Biochemist: The target is acyl carrier protein from Paenibacillus: MTLKEIVADILAIPDKETIHEDLSPQNAPEWTSLKHIKLITTIEDTYKVKFSFKEVKSLKNLAAFITVLKSKGVSNEIFE

The starting antibody Fv, numbered sequentially along each chain, is: VH: QVQLQESGPGLVKPSETLSLTCTVSGFSLHDNLVHWVRQAPGKGLEWLGVIGGKDFKFYNTPFTSRLTISVDTSKNQFSLKLSSVTAADTAVYYCAREEDWSFDHWGQGTLVTVSS VL: EIVLTQSPDFQSVTPKEKVTITCRASQSDGWDIHWYQQKPDQSPKLLIKHTSELASGIPSRFSGSGSGTDFTLTINSLEAEDAATYYCQQQDKVVATFGQGTKLEIK

Backbone model:
């Protein structure tokens, strides 16, 4: 399951192909604090990773998620 | 203004189910995390669990078999049910909103006494 | 699971003195500590979030510090109204844990 699919599902975005790495709580009103926690927990479960608190605080936008996931060895192909 | 208000019966018999409601205003239960915390007389704060929206929920480990937290977004209410209560469940029960990883608003609390 | 242990459990204090309360986490996971004040018969009130950030409306005599496993709440010039029980709390994403509390009484 790709990162765009997770983001589209959690944020209720109809077309995952409109999702860009600059997507953030500031430019996506659907990205509420609840949805932010849902994204974190779903991504941890799906990719079998754990975010530290410093990493969680750094997750300001989709690009930050990609950067941290790459550092944990998740494939670049998850962001199509 | 963010507000939370606990309500429910003040007295519950042993072995029965404790049921409480928290009514909220100034924010959406669909978009926010809300918690139950209790405090036995003369004791410290004990976290019970959290709900976000309808289905995002976690319970403190000792309570996983007895505790249910649910939400009715149309009524701006979330609820607590604690089954099989004993005198050890006598406490003031607080509902609270989480914002930015901390509890920024609390209800006034409601005392529930478990007694025959 | 993280256990938060506060010290002291109780302290008798004099107005205008500096008061220090500690909170120790059983292990370091990189998560911040939050502090709450609870006066008798009242709900807890958020004082400090993220170890050192004052919550809205909190007097500057309150401050927080720490890292790793050791955290401190400081009241720089105690006022009589600061007689209360203080709790530290940590939240690992969704799971919250409270310290056992520190009660301050005016001497």
């Amino acid at each position: 399951m790709t990162l765009k699919e997770i983001v589209a599902d959690i944020l209720a975005i109809p077309d995952k192909e409109t999702i860009h790495e600059d997507l953030s709580p500031q430019n996506a009103p659907e990205w509420t604090s609840l949805k932010h926690i849902k994204l974190i927990t779903t991504i941890e479960d799906t990719y079998k990773v754990k975010f530290s608190f410093k990493e969680v605080k750094s997750l300001k936008n989709l690009a930050a998620f990609i950067t941290v996931l790459k550092s944990k060895g998740v494939s670049n192909e998850i962001f199509e | 203004q963010v507000q939370l208000q606990e309500s429910g019966p003040g007295l519950v018999k042993p072995s029965e189910t404790l049921s409480l409601t928290c009514t909220v205003s100034g924010f959406s239960l669909h978009d926010n995390l809300v918690h139950w915390v209790r405090q036995a007389p003369g004791k410290g704060l004990e976290w019970l669990g959290v709900i976000g929206g309808k289905d995002f929920k976690f319970y403190n480990t000792p309570f996983t078999s007895r505790l249910t937290i649910s939400v009715d977004t149309s009524k701006n209410q979330f609820s607590l049910k604690l089954s099989s209560v004993t005198a050890a469940d006598t406490a003031v029960y607080y509902c609270a909103r989480e914002e930015d990883w901390s509890f920024d608003h609390w209800g006034q609390g409601t005392l529930v006494t478990v007694s025959s | 699971e993280i256990v938060l242990t506060q010290s002291p459990d109780f302290q008798s204090v004099t107005p205008k003195e500096k008061v220090t309360i500690t909170c120790r986490a059983s292990q370091s996971d990189g998560w911040d500590i939050h502090w709450y004040q609870q006066k008798p018969d009242q709900s807890p009130k958020l004082l400090i979030k993220h170890t050192s950030e004052l919550a809205s409306g909190i007097p500057s005599r309150f401050s927080g510090s720490g890292s790793g496993t050791d955290f401190t709440l400081t009241i720089n010039s105690l006022e009589a109204e600061d007689a209360a029980t203080y709790y530290c709390q940590q939240q690992d994403k969704v799971v919250a844990t409270f310290g056992q509390g520190t009660k301050l009484e005016i001497k």

Structural biologist: Every structure and effect here is predicted rather than measured, with each outcome drawn from a comparison of modelled interfaces.

Biochemist: The first mutant combines H:N32W in the heavy chain with L:W31K in the light. H:N32 grazes the target's S33 and L34 (target residues take no prefix), and L:W31 rests on F53 and V56. Would the pair likely compromise the binder's hold?

Structural biologist: Yes, the predicted hold weakens, so the start remains the running best. No reliable pose emerges. Lysine may suit that hydrophobic patch poorly, but either mutation could be responsible.

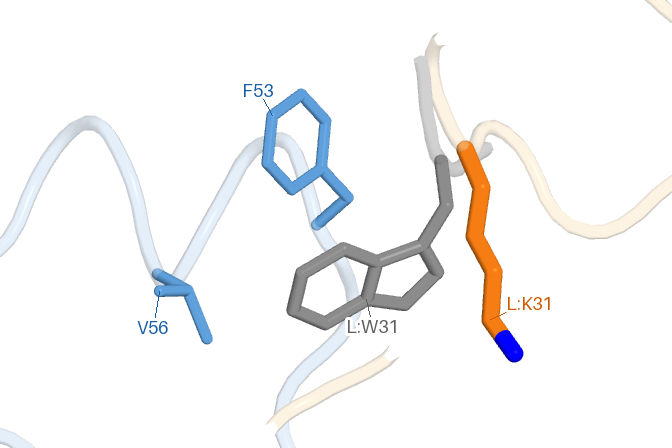
L:W31K is overlaid on the earlier pose, with the old side chain gray, the new one orange, and target residues F53 and V56 blue. In every panel, a dashed line is a polar contact in that particular model; the text follows the consensus of the predictions, so the two can differ.

Biochemist: H:W101, in CDR-H3, lies against I37 and V56. Can you tell me whether H:W101F, with L:W31Y beside F53 and V56, damages the interface?

Structural biologist: No, binding is predicted to hold about level, and neither is kept. Phenylalanine retains both contacts and adds F53, while tyrosine keeps only F53. Smaller aromatic rings seem adequate here.

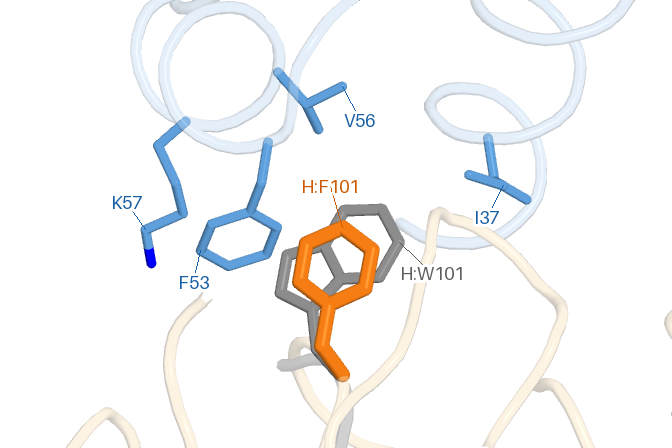
H:W101F is shown with I37, F53, V56 and K57.

Biochemist: H:H30 only brushes L34. What is the expected outcome of H:H30Y with L:W31G, which removes the ring lying on F53 and V56?

Structural biologist: Predicted binding is about unchanged, so the start stays. Tyrosine still brushes L34, and glycine skims F53 and K54. L:D29 replaces L:D32 against F53 and makes a backbone hydrogen bond with K54, while L:K93 reaches V56. These neighbours may compensate for the missing ring.

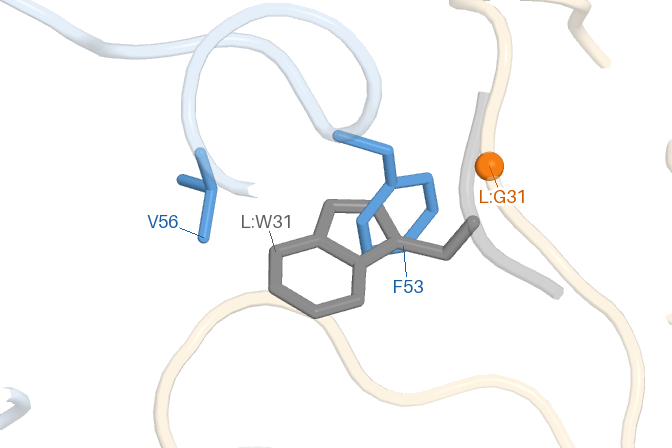
L:W31G is shown with F53 and V56.

Biochemist: H:D31 in CDR-H1 sits against T32, and L:G30 in CDR-L1 grazes F53. Verdict on H:D31V with L:G30D?

Structural biologist: Beneficial in the prediction, and both enter the running best. Valine keeps T32 and gains a backbone hydrogen bond with L34, although H:L33 loses its packing there. The new aspartate meets K54, whose positive charge may suit it. Either mutation could supply the gain.

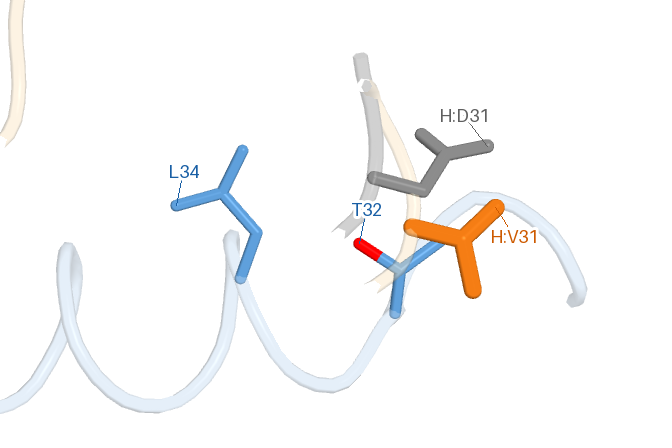
H:D31V is shown with T32 and L34.

Biochemist: H:F56 in CDR-H2 covers L34, I37 and K38, while L:D29 contacts S52. Would H:F56M with L:D29I likely compromise the hold?

Structural biologist: Yes, the predicted loss is large, and both are dropped. The mutant has no dependable pose. Flexible methionine may cover that helix less well than a flat ring, though the light-chain mutation could also contribute.

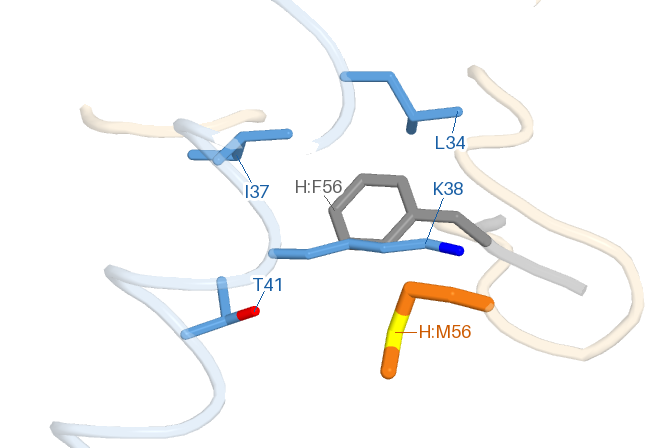
H:F56M is overlaid on the earlier pose beside L34, I37, K38 and T41.

Biochemist: H:G53, also in CDR-H2, just reaches L34. Can you tell me whether H:G53L alone damages the interface?

Structural biologist: Yes, predicted binding suffers badly, so glycine stays. The binder cannot be placed with confidence. Perhaps leucine finds no room, or the loop needs glycine's backbone freedom.

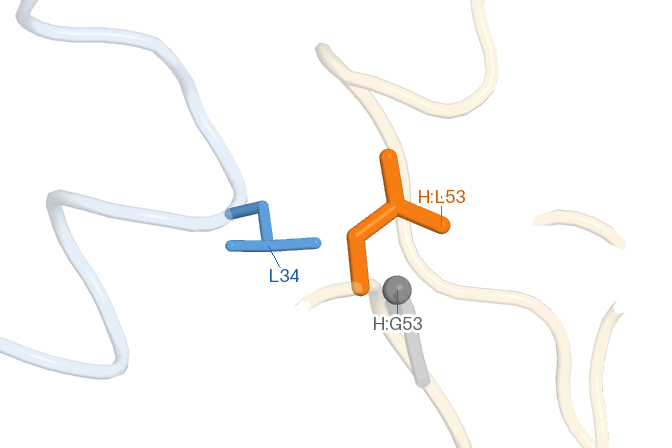
H:G53L is shown with L34.

Biochemist: L:D92 in CDR-L3 has no consistent target contact. What is the expected outcome of L:D92Y?

Structural biologist: Improved binding is expected, making this the running best. Tyrosine lies against S52 and F53 and hydrogen-bonds to the F51 backbone, while L:K93 loses its own bond there. The added packing plausibly explains the gain.

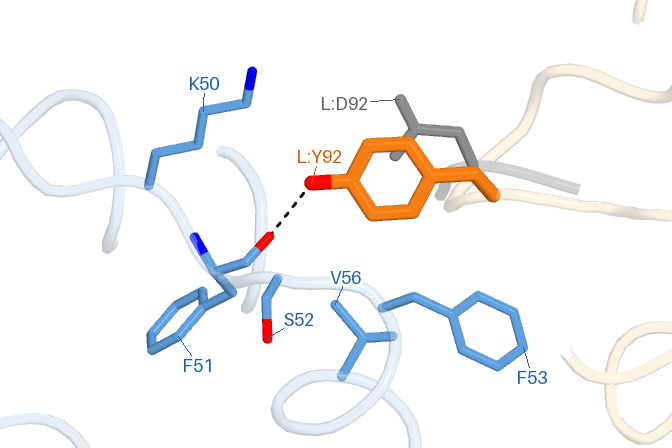
L:D92Y is shown with K50, F51, S52, F53 and V56.

Biochemist: H:L29 makes no lasting contact with the target, and L:W31 now rests on F53. Verdict on H:L29I with L:W31M?

Structural biologist: Beneficial as modelled, and both carry forward. Isoleucine still lacks a regular partner, and methionine keeps F53. Framework residue L:I2 also reaches F53, and L:Y92 settles against F51, while H:D55 loses a salt bridge with K38. A slimmer side chain may let neighbours close around F53, but methionine's effect is not isolated.

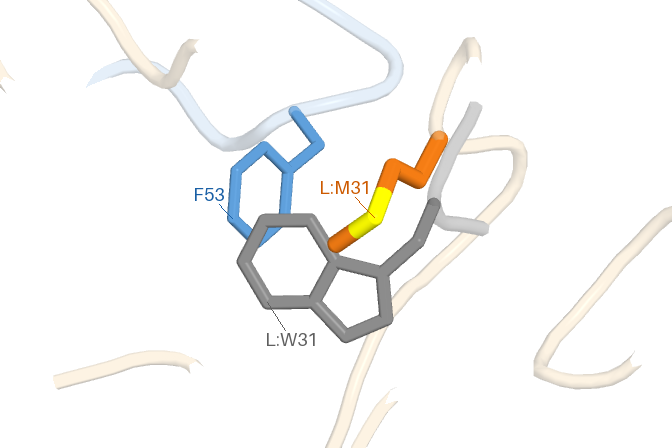
L:W31M is shown with F53.

Biochemist: L:Q91 has no stable target contact, whereas L:Y92 spans K50 through F53 and bonds to the F51 backbone. Would L:Q91I with the reversion L:Y92D likely compromise the hold?

Structural biologist: Unlikely; the hold is predicted to tighten, and this becomes the running best. Isoleucine grazes F53, aspartate lies against it, and L:K93 contacts F51 and regains its bond to that backbone. Packing is lost between H:W101 and H36, L:D30 and K54, and L:K93 and I37. Since tyrosine alone outperforms aspartate earlier, isoleucine or the combination may be responsible; the contacts do not settle it.

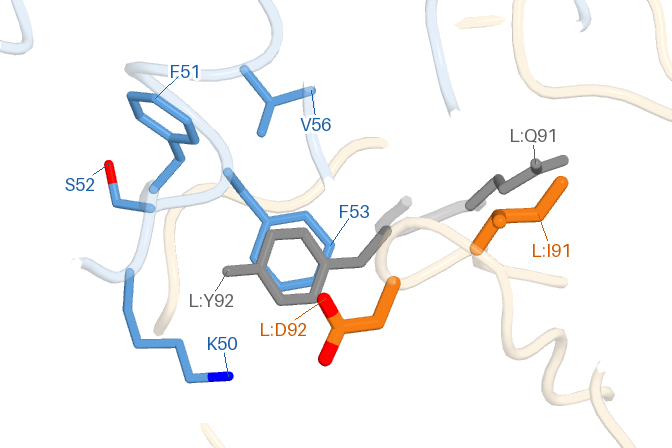
L:Y92D and L:Q91I are shown with K50, F51, S52, F53 and V56.

Biochemist: H:H30 skims T32 and L34. L:K93 lies along I40, E44 and F51, forming a salt bridge with E44 and that backbone bond. Can you tell me whether H:H30S with L:K93I damages the interface?

Structural biologist: Yes, modelled binding suffers, and neither is kept. The binder docks differently, with isoleucine against H36 and K57 through K60, and serine without a steady partner. Losing lysine's charge and hydrogen bond is a plausible cause, though serine may contribute.

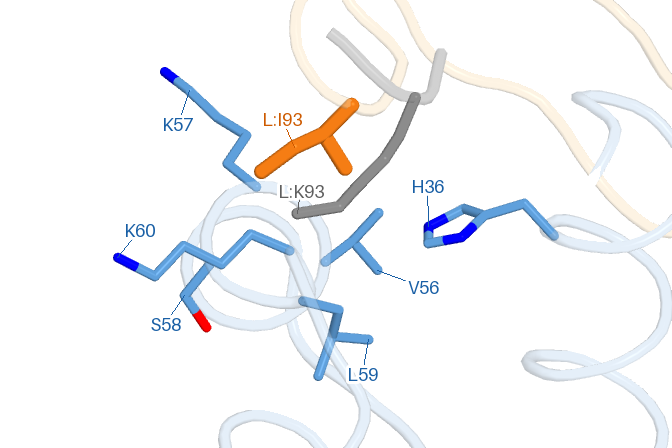
L:K93I is shown with H36 and V56 through K60, with the old binder overlaid on the new pose.

Biochemist: H:F56 now covers L34, I37, K38 and T41. What is the expected outcome of H:F56E?

Structural biologist: Greatly diminished binding is predicted, so phenylalanine stays. There is no trustworthy pose. Despite the nearby K38, a carboxylate is probably a poor substitute for a ring on this largely nonpolar surface.

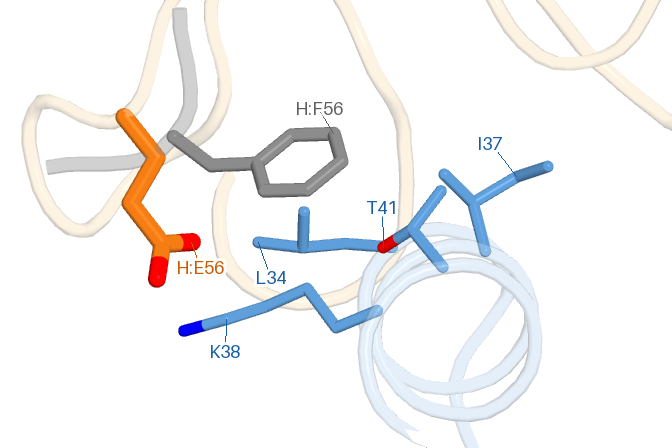
H:F56E is overlaid on the earlier pose beside L34, I37, K38 and T41.

Biochemist: H:V31 contacts T32 and makes backbone hydrogen bonds with S33 and L34, while L:I91 grazes F53. Verdict on H:V31D with L:I91L?

Structural biologist: Strongly detrimental in the prediction, and both are discarded. The pose shifts: aspartate only brushes L34 and K38, leucine skims S33, and L:K93 loses its packing against F51. Losing the backbone bonds may matter, but either mutation could drive the shift.

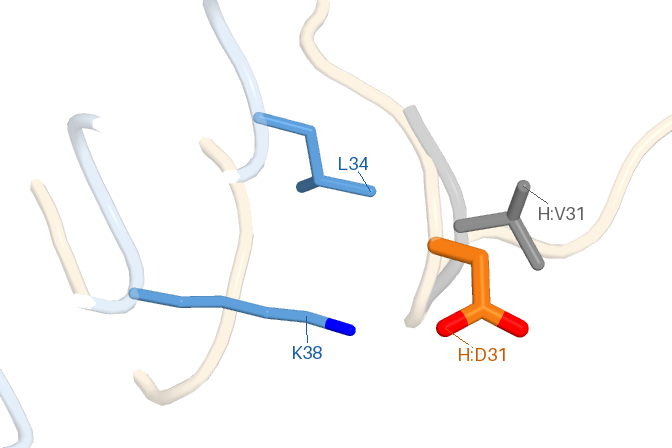
H:V31D is shown with L34 and K38, with the old binder overlaid on the new pose.

Biochemist: L:D30 hydrogen-bonds through its backbone to K57, and L:V94 lightly touches I37 and T41. Would L:D30T with L:V94Q likely compromise the hold?

Structural biologist: Yes, the computed hold is far weaker, and the running best stands. No convincing pose remains to explain it. Longer, polar glutamine may fit poorly near I37, or threonine may disturb CDR-L1.

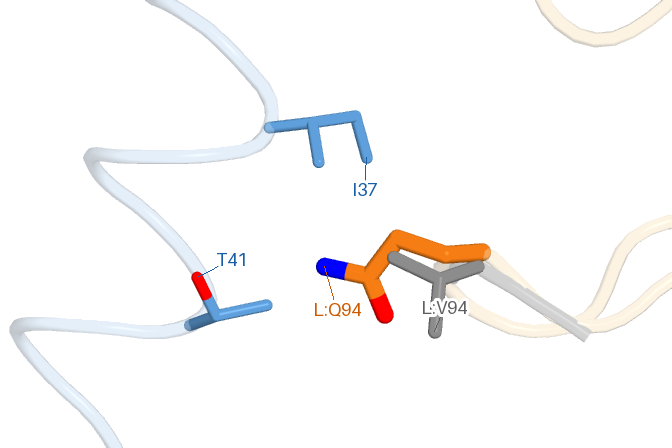
L:V94Q is overlaid on the earlier pose beside I37 and T41.

Biochemist: Again L:D30 bonds to K57, and L:K93 engages I40, E44 and F51. Can you tell me whether L:D30W with L:K93F damages the interface?

Structural biologist: Yes, predicted binding suffers severely, so neither stays. In a different pose, tryptophan meets Q26 and phenylalanine meets P25, H36 and K60. Both mutants lacking L:K93 relocate, suggesting that lysine helps set the orientation, although each carries a second mutation.

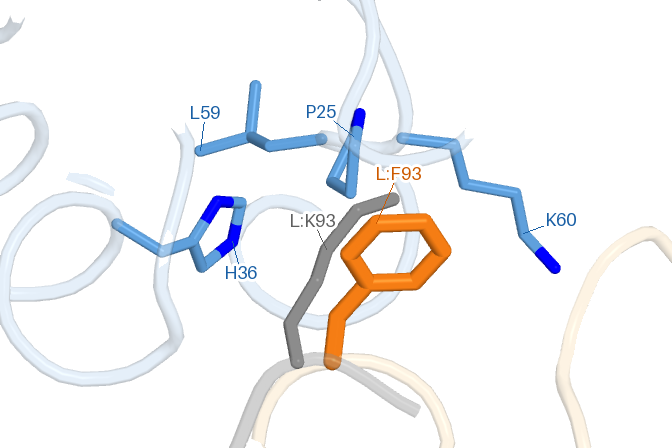
L:K93F is shown with P25, H36, L59 and K60, with the old binder overlaid on the new pose.

Biochemist: H:H30 brushes T32 and L34, and L:M31 rests on F53. What is the expected outcome of H:H30N with L:M31Y?

Structural biologist: Diminished binding is expected, and both are dropped. Each new residue keeps the old contacts, but L:I2, L:D29 and L:D92 all lose F53. Tyrosine, tolerated earlier in place of tryptophan, may disrupt the cluster that forms with methionine; asparagine's share is unknown.

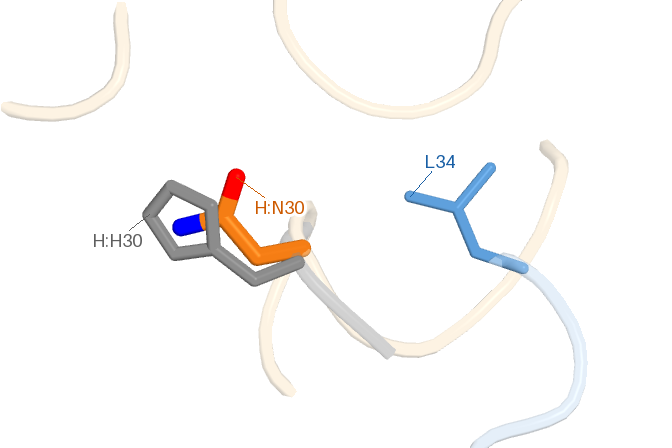
H:H30N is shown with L34.

Biochemist: H:I29 now grazes L34. Verdict on H:I29F?

Structural biologist: Neutral as predicted, so isoleucine stays. Phenylalanine also just reaches L34, while H:F56 loses that contact. This peripheral position seems to accept either hydrophobic side chain.

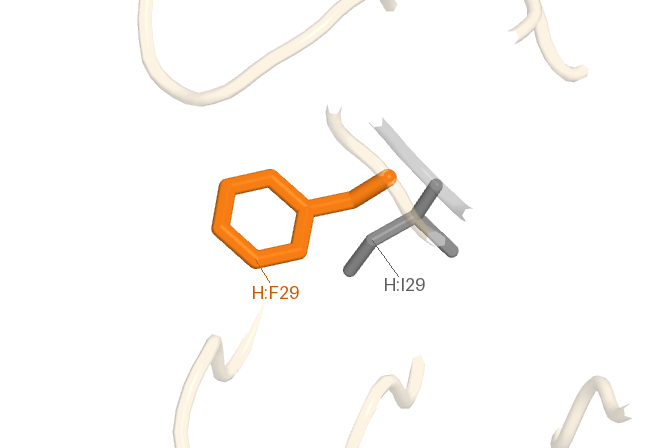
H:I29F is shown with no target residue close enough to draw.

Biochemist: Which design is best overall?

Structural biologist: The one carrying H:L29I, H:D31V, L:G30D, L:W31M and L:Q91I. It has a confidently modelled interface and is predicted to bind far better than the start: VH: QVQLQESGPGLVKPSETLSLTCTVSGFSIHVNLVHWVRQAPGKGLEWLGVIGGKDFKFYNTPFTSRLTISVDTSKNQFSLKLSSVTAADTAVYYCAREEDWSFDHWGQGTLVTVSS VL: EIVLTQSPDFQSVTPKEKVTITCRASQSDDMDIHWYQQKPDQSPKLLIKHTSELASGIPSRFSGSGSGTDFTLTINSLEAEDAATYYCQQIDKVVATFGQGTKLEIK

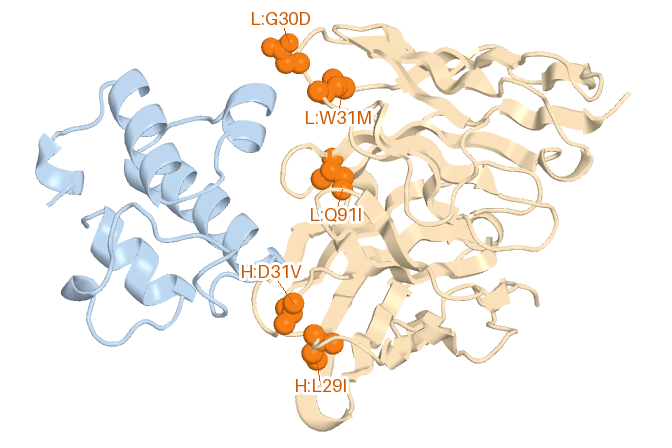
The whole final complex is shown with the target pale blue, the binder pale orange, and side chains that differ from the start as orange spheres.

Biochemist: What does this target want from a binder?

Structural biologist: The predictions favor hydrophobic cover for the helix running through L34 to T41, supplied by H:L33, phenylalanine at H:56 and an aromatic ring at H:101, which also reaches V56. Beside these, H:V31 makes backbone bonds with S33 and L34. F53 is best surrounded by a cluster of L:M31, L:I2, L:D29 and L:D92, with no need for a large ring at L:31. Complementary charges complete the site, L:K93 pairing with E44 and L:D32 with K57.

They also favor keeping glycine at H:53 and avoiding negative charge at H:56. On the less certain evidence of paired mutations, they argue against hydrophobic replacements for L:K93, methionine at H:56, aspartate at H:31 and glutamine at L:94.